# Swap by swap: a minibinder for Rho GTPase-activating protein 5

The target is the pG1 pseudoGTPase domain of human Rho GTPase-activating protein 5.

Target sequence: STNIDKVNLFILGKDGLAQELANEIRTQSTDDEYALDGKIYELDLRPVDAKSPYFLSQLWTAAFKPHGCFCVFNSIESLSFIGEFIGKIRTEASQIRKDKYMANLPFTLILANQRDSISKNLPILRHQGQQLANKLQCPFVDVPAGTYPRKFNETQIKQALRGVLESVKHNLDV

Starting binder: SEKAKEEAELVQDYSNYMISKADPNNGVQGEIISLLRELVEAIKADEQGRMMFFEVFFTWWMEGDKERALALLKELKAYLKARGLQ

The two are predicted to dock like this:
Amino acid sequence: STNIDKVNLFILGKDGLAQELANEIRTQSTDDEYALDGKIYELDLRPVDAKSPYFLSQLWTAAFKPHGCFCVFNSIESLSFIGEFIGKIRTEASQIRKDKYMANLPFTLILANQRDSISKNLPILRHQGQQLANKLQCPFVDVPAGTYPRKFNETQIKQALRGVLESVKHNLDV
Amino acid sequence: SEKAKEEAELVQDYSNYMISKADPNNGVQGEIISLLRELVEAIKADEQGRMMFFEVFFTWWMEGDKERALALLKELKAYLKARGLQ
């Protein structure tokens, strides 16, 4: 019980992708406790639709401070939007709010690799996703469909969570 | 109130940022600056006014649509007048 770390995660996406990913992670959880690599975490997942004009105010006036953020995409358009979003959040944190914690918020880019509509462009999309992640200096995880009826491969979800949890541990130790 | 104080601080920060970045010699942007200076205190004082202003900021900054941001800001002014706040 005393070994349970609470981790607050924002999930950003378009067209319901953030909610889908949050639901999948919750399906893998028991009573909001997520077991990973011999440790139990209490995950507070807050999916945000990037089209909401109020998301910035929600980010800054929320009762919790996020420890990390997943950014999920499934198209060139959603990838471009995610890149712009991360840039704006970092600019707002550093230049408008002067908030060093939020300016260094860990991001992870997640390719939701489950849609037939992207299959012919997948190599290009994966390459561009990796290029953006390199430019933004954040991890990139390619998450294909899981075994029916799972929409997301569980192994790759765990990989994305490991990356964020390692980043959170590093920031807390500083 | 703690949320109201935080929202008012955001309104002030966003307004200051918009004024610092707007081109005062551009007709649309100059009008936005003038309205922000006129309205900022009334916006900060009213919960709905703050919500309407966050949409103005999102439209201006995230969408880059300065004409629509001006239109929304004019709607906000009309709202504040109807409430007796301006």
């Amino acid at each position: 019980s005393t070994n349970i770390d609470k981790v607050n995660l924002f999930i950003l996406g378009k067209d319901g992708l953030a909610q889908e990913l949050a639901n999948e992670i919750r399906t893998q959880s028991t009573d909001d406790e997520y077991a990973l690599d011999g440790k139990i975490y209490e995950l507070d997942l807050r999916p945000v639709d990037a089209k909401s004009p109020y998301f910035l105010s929600q980010l800054w006036t929320a009762a919790f401070k996020p420890h990390g953020c997943f950014c999920v995409f499934n198209s060139i358009e959603s990838l471009s939007f995610i890149g712009e979003f991360i840039g704006k959040i970092r600019t707002e944190a550093s230049q408008i709010r002067k908030d060093k914690y939020m300016a260094n918020l860990p991001f992870t880019l997640i390719l939701a690799n489950q849609r037939d509509s992207i299959s012919k462009n997948l190599p290009i999309l994966r390459h561009q996703g990796q290029q953006l992640a390199n430019k933004l200096q954040c991890p990139f995880v390619d998450v294909p469909a899981g075994t029916y009826p799972r929409k997301f491969n569980e192994t790759q979800i765990k990989q994305a969570l490991r990356g964020v949890l390692e980043s959170v541990k590093h920031n807390l130790d500083v | 109130s703690e949320k109201a104080k935080e929202e008012a601080e955001l309104v002030q920060d966003y307004s200051n940022y918009m004024i610092s970045k707007a081109d005062p010699n551009n007709g649309v942007q100059g009008e936005i600056i003038s309205l922000l200076r006129e309205l900022v205190e009334a916006i900060k004082a009213d919960e709905q006014g703050r919500m309407m202003f966050f949409e103005v900021f999102f439209t201006w900054w995230m969408e880059g649509d300065k004409e629509r941001a001006l239109a929304l800001l004019k709607e906000l002014k009309a709202y504040l007048k109807a409430r007796g706040l301006q």

Nothing here rests on binding experiments: the structures and outcomes are all computed predictions.

## Round 1: M51Y/E55M

What does M51Y/E55M, on binder helix 3, do to the starting design?

Prediction: Affinity is expected to decrease, so the start remains the running best. Binder M51 originally rests against target Y54, while E55 only grazes target P53 and Y54. After the swaps, the binder cannot be placed reliably, and neither change can be blamed alone.

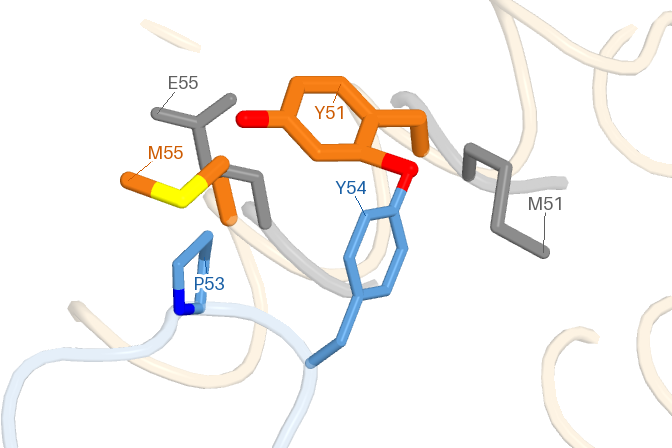
M51Y/E55M beside target P53 and Y54, with old side chains in gray, new ones in orange and target residues in blue. Throughout, dashed lines are the polar contacts of just the one model drawn; a bond that most other predictions lack is treated as absent in the text.

## Round 2: F58V

How does F58V, a smaller side chain on helix 3, fare?

Prediction: The swap is expected to hurt badly and is dropped. Binder F58 lies against target loop residues S52 and P53, whereas the valine version has no dependable pose. A short, branched side chain probably cannot reach the surface that the ring covers.

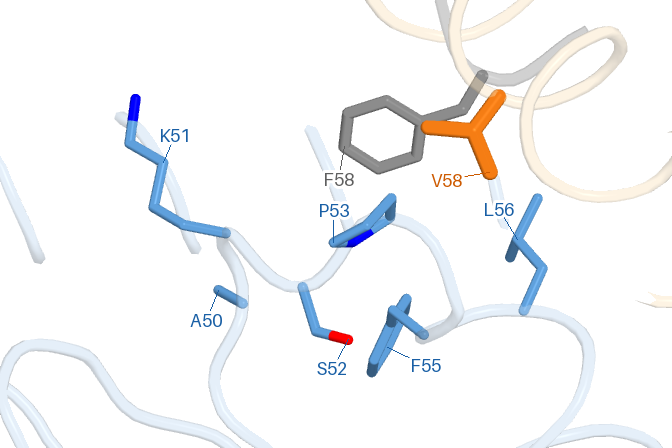
F58V with target A50, S52, P53 and F55.

## Round 3: M62F

What happens when M62F puts a ring farther along helix 3?

Prediction: Modelled affinity decreases, and methionine stays. Binder M62 nestles against target F85 and K88; with phenylalanine, the arrangement of the complex is uncertain. Both are hydrophobic, so the difference may lie in methionine's ability to bend into the available space.

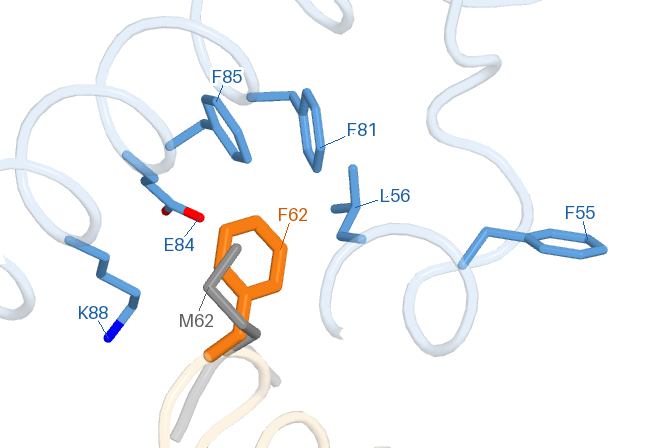
M62F near target F81, E84, F85 and K88.

## Round 4: W61Q

What is the effect of W61Q on helix 3?

Prediction: This swap is expected to hurt and is not kept. Binder W61 spans target L56, K88, T91 and E92 and makes a backbone hydrogen bond to K88. The glutamine variant has no trustworthy placement. A smaller, polar side chain presumably cannot replace a broad ring that bridges two target helices.

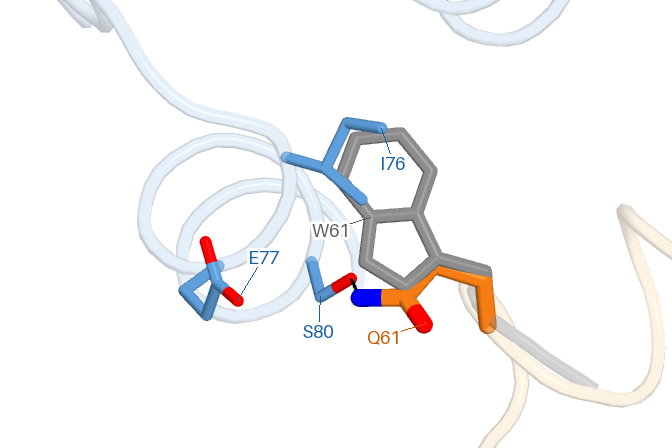
W61Q, with the old binder overlaid on the new pose, near target I76, E77 and S80.

## Round 5: Y14M/F58Y

What comes of changing helices 1 and 3 together with Y14M/F58Y?

Prediction: Computed affinity is about the same, so the running best stands. Beforehand, binder Y14 hydrogen-bonds to target E92 and leans on E92 and I96, while F58 meets target S52 and P53. Afterward the binder sits elsewhere, with M14 against target I124, H127 and Q128, and Y58 against target Q131, L132 and K135. This says little about either swap at the original site.

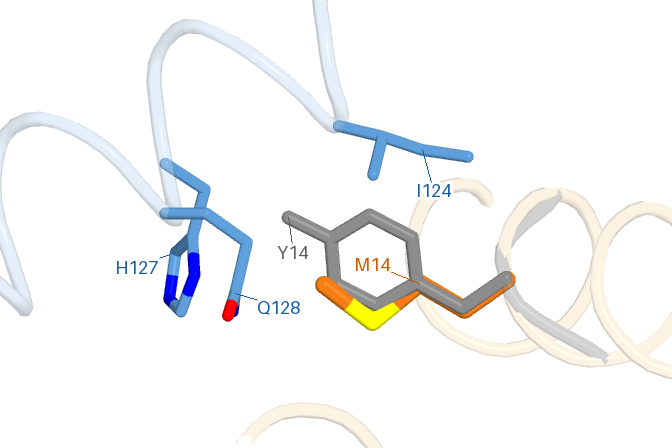
Y14M, with the old binder overlaid on the new pose, beside target I124, H127 and Q128.

## Round 6: F58Y

What does F58Y do on its own?

Prediction: Modelled affinity increases, and F58Y enters the running best. Binder Y58 keeps phenylalanine's contacts with target S52 and P53 and adds a hydrogen bond to the backbone of target A50. Loops often leave backbone groups available for such bonds. Together with the valine result, this suggests that the ring supplies the fit and the hydroxyl adds an anchor.

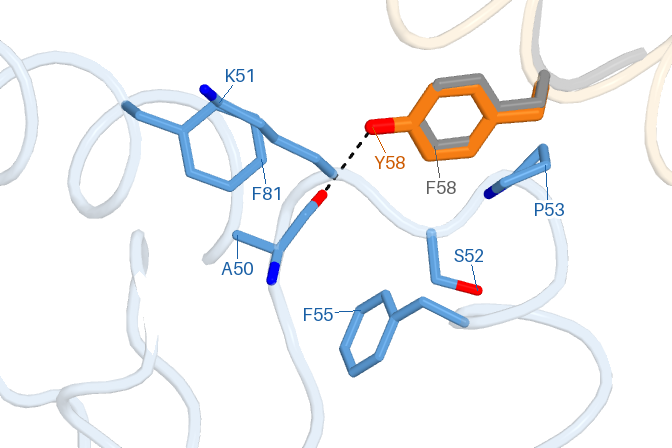
F58Y with target A50, K51, S52 and P53.

## Round 7: E55K

How does E55K, a charge reversal on helix 3, affect binding?

Prediction: It is expected to help, and the running best becomes E55K/F58Y. Binder E55 only skims target P53 and Y54, but K55 settles against P53. Lysine's long hydrocarbon stem may suit the proline ring. No salt bridge appears, so any role for the charge is uncertain.

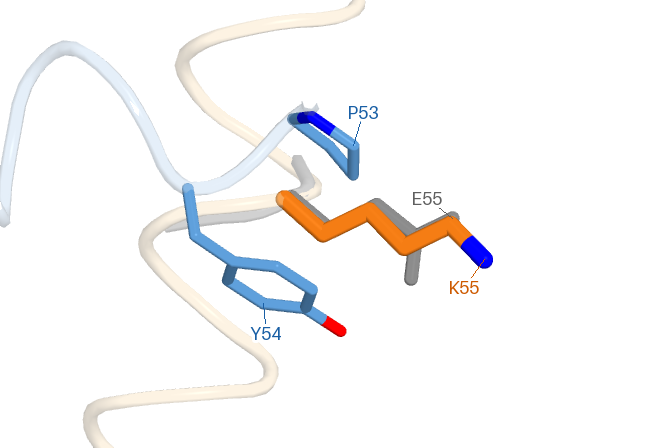
E55K next to target P53 and Y54.

## Round 8: Y14K/Y17T

What follows when Y14K/Y17T replaces two tyrosines on helix 1?

Prediction: Computed affinity decreases sharply, and both tyrosines stay. In the running best, binder Y14 and Y17 both touch target I96, and Y14 hydrogen-bonds to target E92. The variant has no well-defined pose. Stripping the aromatic cover from I96 is a plausible cause, though the two swaps cannot be separated.

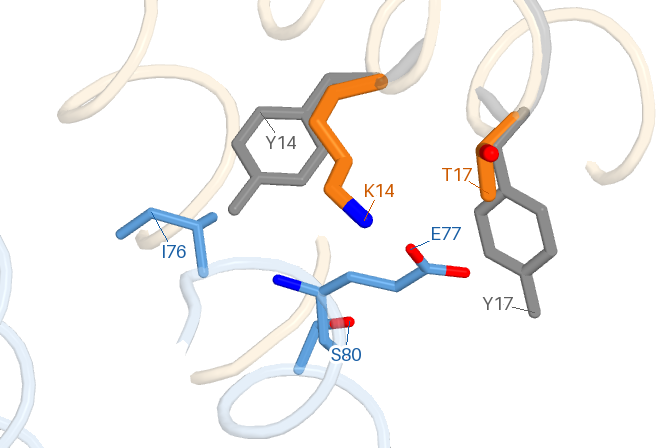
Y14K/Y17T, with the old binder superposed on the new pose, near target I76, E77 and S80.

## Round 9: K55Q

Does K55Q, a neutral side chain on helix 3, make a difference?

Prediction: A large decrease in affinity is expected, so lysine is retained. Binder K55 rests on target P53, while the glutamine version cannot be positioned with confidence. Glutamine is shorter and uncharged, and either difference could matter. The P53 contact hardly explains so large an effect.

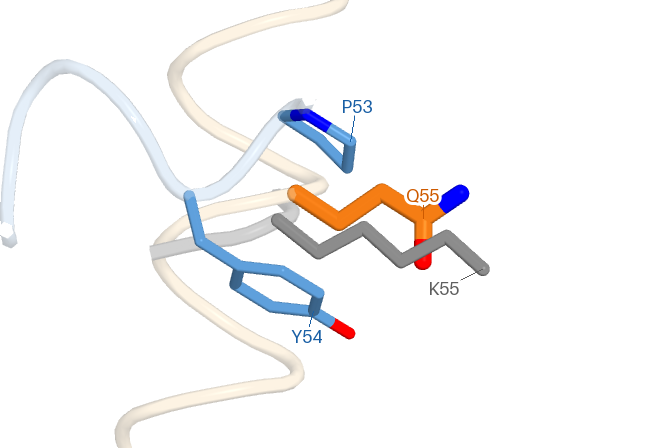
K55Q beside target P53 and Y54.

## Round 10: D13F/M62F

How does the binder respond to D13F/M62F, on helices 1 and 3?

Prediction: The pair is expected to hurt severely and is discarded. Binder D13 forms a salt bridge with target R97, and M62 touches target L56, F85 and K88. No credible pose emerges after the swaps. Phenylalanine cannot make that salt bridge, but M62F is already unfavorable alone in round 3, so the share due to D13F is unknown.

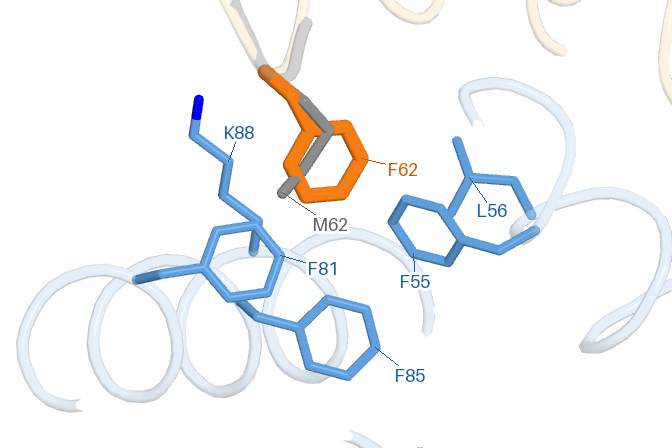
The M62F swap among target L56, F81, F85 and K88.

## Round 11: Y14F/Y58F

What if Y14F/Y58F removes two hydroxyls and leaves the rings?

Prediction: Modelled affinity decreases steeply, leaving the running best as it is. Binder Y14 hydrogen-bonds to target E92, and Y58 to the backbone of target A50. Phenylalanine side chains can make neither bond, and the variant's placement is unreliable. The direction agrees with round 6, but Y14F is not tested alone.

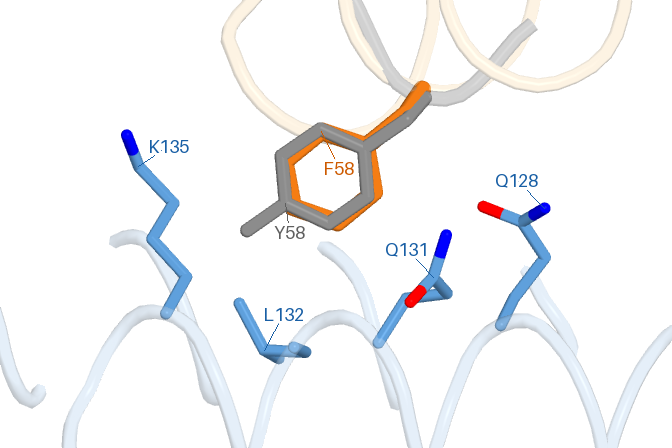
Y58F, with the old binder laid over the new pose, near target Q128, Q131, L132 and K135.

## Round 12: Y14M

Where does Y14M alone, on helix 1, leave the design?

Prediction: Expected affinity is essentially unchanged, and the swap is not adopted. Binder position 14 gives up target E92 and I96 and lies against target W60 instead. Binder Y17 now touches and hydrogen-bonds to E92, Y58 gains target F55, and W61 loses target T91. These gains and losses may roughly cancel.

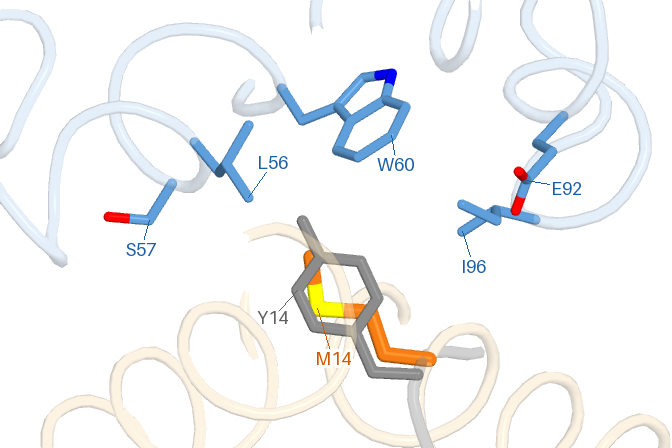
Y14M with target W60, E92 and I96.

## Round 13: E6A/Y14M

What results from E6A/Y14M, both on helix 1?

Prediction: Computed affinity increases greatly, and both swaps join the running best. Binder E6 scarcely reaches target T61, whereas A6 sits against it, as L10 now does too. M14 again trades target E92 and I96 for W60, while binder Y17 hydrogen-bonds to E92 and touches target Q95. Binder Y58, W61 and M62 lose contact with target S52, T91 and L56, respectively.

Comparison with round 12 points to E6A as the source of the gain, at least alongside M14. A small, uncharged side chain may let helix 1 lie closer to the target.

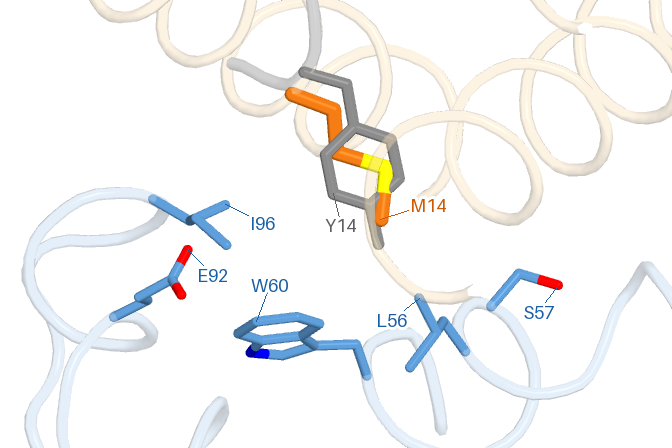
The Y14M swap among target L56, S57, W60, E92 and I96.

## Round 14: M51Q

How does M51Q, a polar replacement on helix 3, turn out?

Prediction: It is expected to hurt greatly, so methionine remains. Binder M51 now only brushes target Y54, yet the glutamine variant has no convincing pose. So slight a contact does not explain the result.

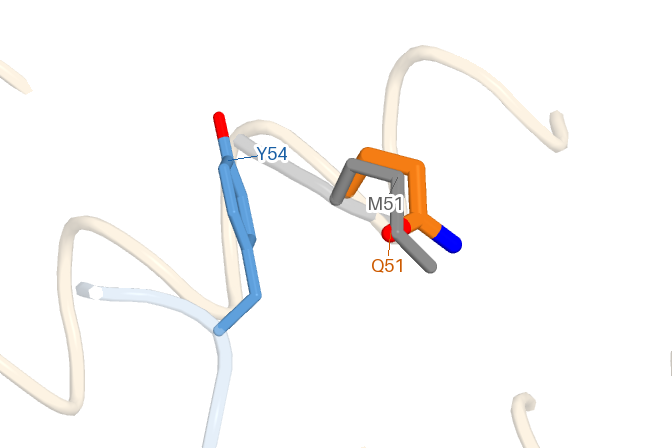
M51Q beside target Y54.

## Round 15: M62L

What does M62L, one hydrophobic side chain for another, do on helix 3?

Prediction: Modelled affinity decreases heavily, and the swap is set aside. Binder M62 fits against target F81 and F85; with leucine, the binding arrangement is unresolved. As with phenylalanine, shape seems to matter: a flexible, unbranched chain may fit these rings best.

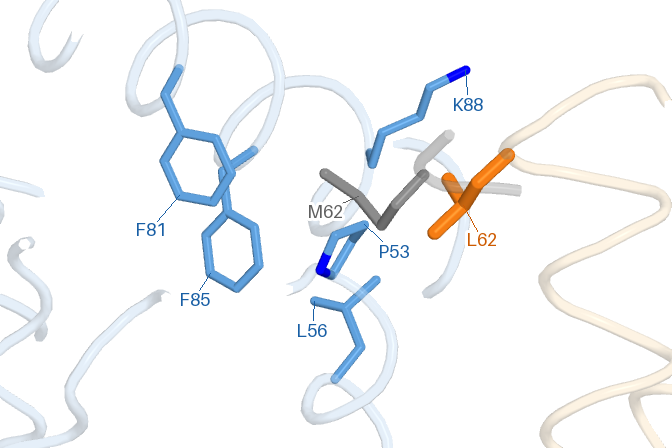
M62L near target L56, F81, F85 and K88.

## Round 16: K55E

What happens when K55E restores the starting residue on helix 3?

Prediction: Affinity is expected to decrease sharply, and K55 stays. Its contact with target P53 gives way to an uncertain pose. This matches the preference for lysine in rounds 7 and 9. Earlier designs hold a defined pose with E55, however, so the size of the penalty may depend on the rest of the binder.

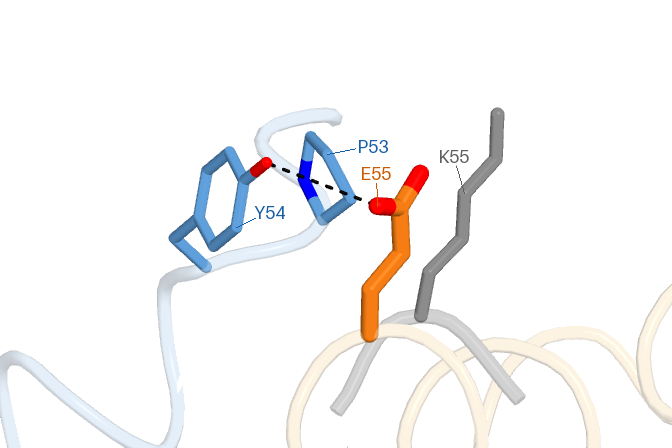
K55E with target P53 and Y54.

## The resulting design

The best design overall carries E6A/Y14M/E55K/F58Y. Its predicted affinity is far higher than that of the start, and its interface is modelled with confidence.

Final binder: SEKAKAEAELVQDMSNYMISKADPNNGVQGEIISLLRELVEAIKADEQGRMMFFKVFYTWWMEGDKERALALLKELKAYLKARGLQ

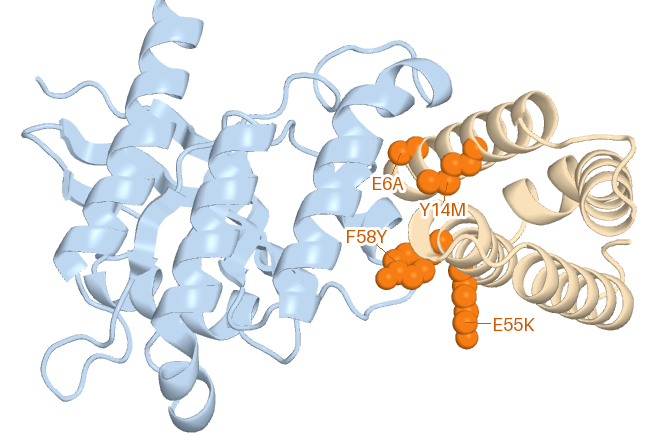
The whole final complex, with the target in pale blue, the binder in pale orange and side chains that differ from the start as orange spheres.

## What this target wants from a binder

On binder helix 1, the predictions favor a small alanine at position 6 against target T61, paired with M14 against target W60. Hydrophobic L10 covers target S57, W60, T61 and R97, and acidic D13 pairs with R97. Binder Y17 and K21 hydrogen-bond to target E92 and Q95, respectively. The roles of L10, D13, Y17 and K21 rest on modelled contacts, since none is swapped alone.

On helix 3, they favor lysine at 55 against target P53, tyrosine at 58 reaching the target A50 backbone, tryptophan at 61 spanning target L56 and the helix bearing K88 and E92, and flexible methionine at 62 against target F81 and F85. Methionine is also preferred at 51, despite its slight contact. Binder F54 and F57, both untested, rest on target S57 and L56, respectively.

The predictions argue against glutamine at 51, 55 or 61, glutamate at 55, valine at 58, and leucine or phenylalanine at 62. They also disfavor the pairs M51Y/E55M, Y14K/Y17T, D13F/M62F and Y14F/Y58F. Overall, they favor closely fitted hydrophobic side chains supported by well-placed hydrogen bonds.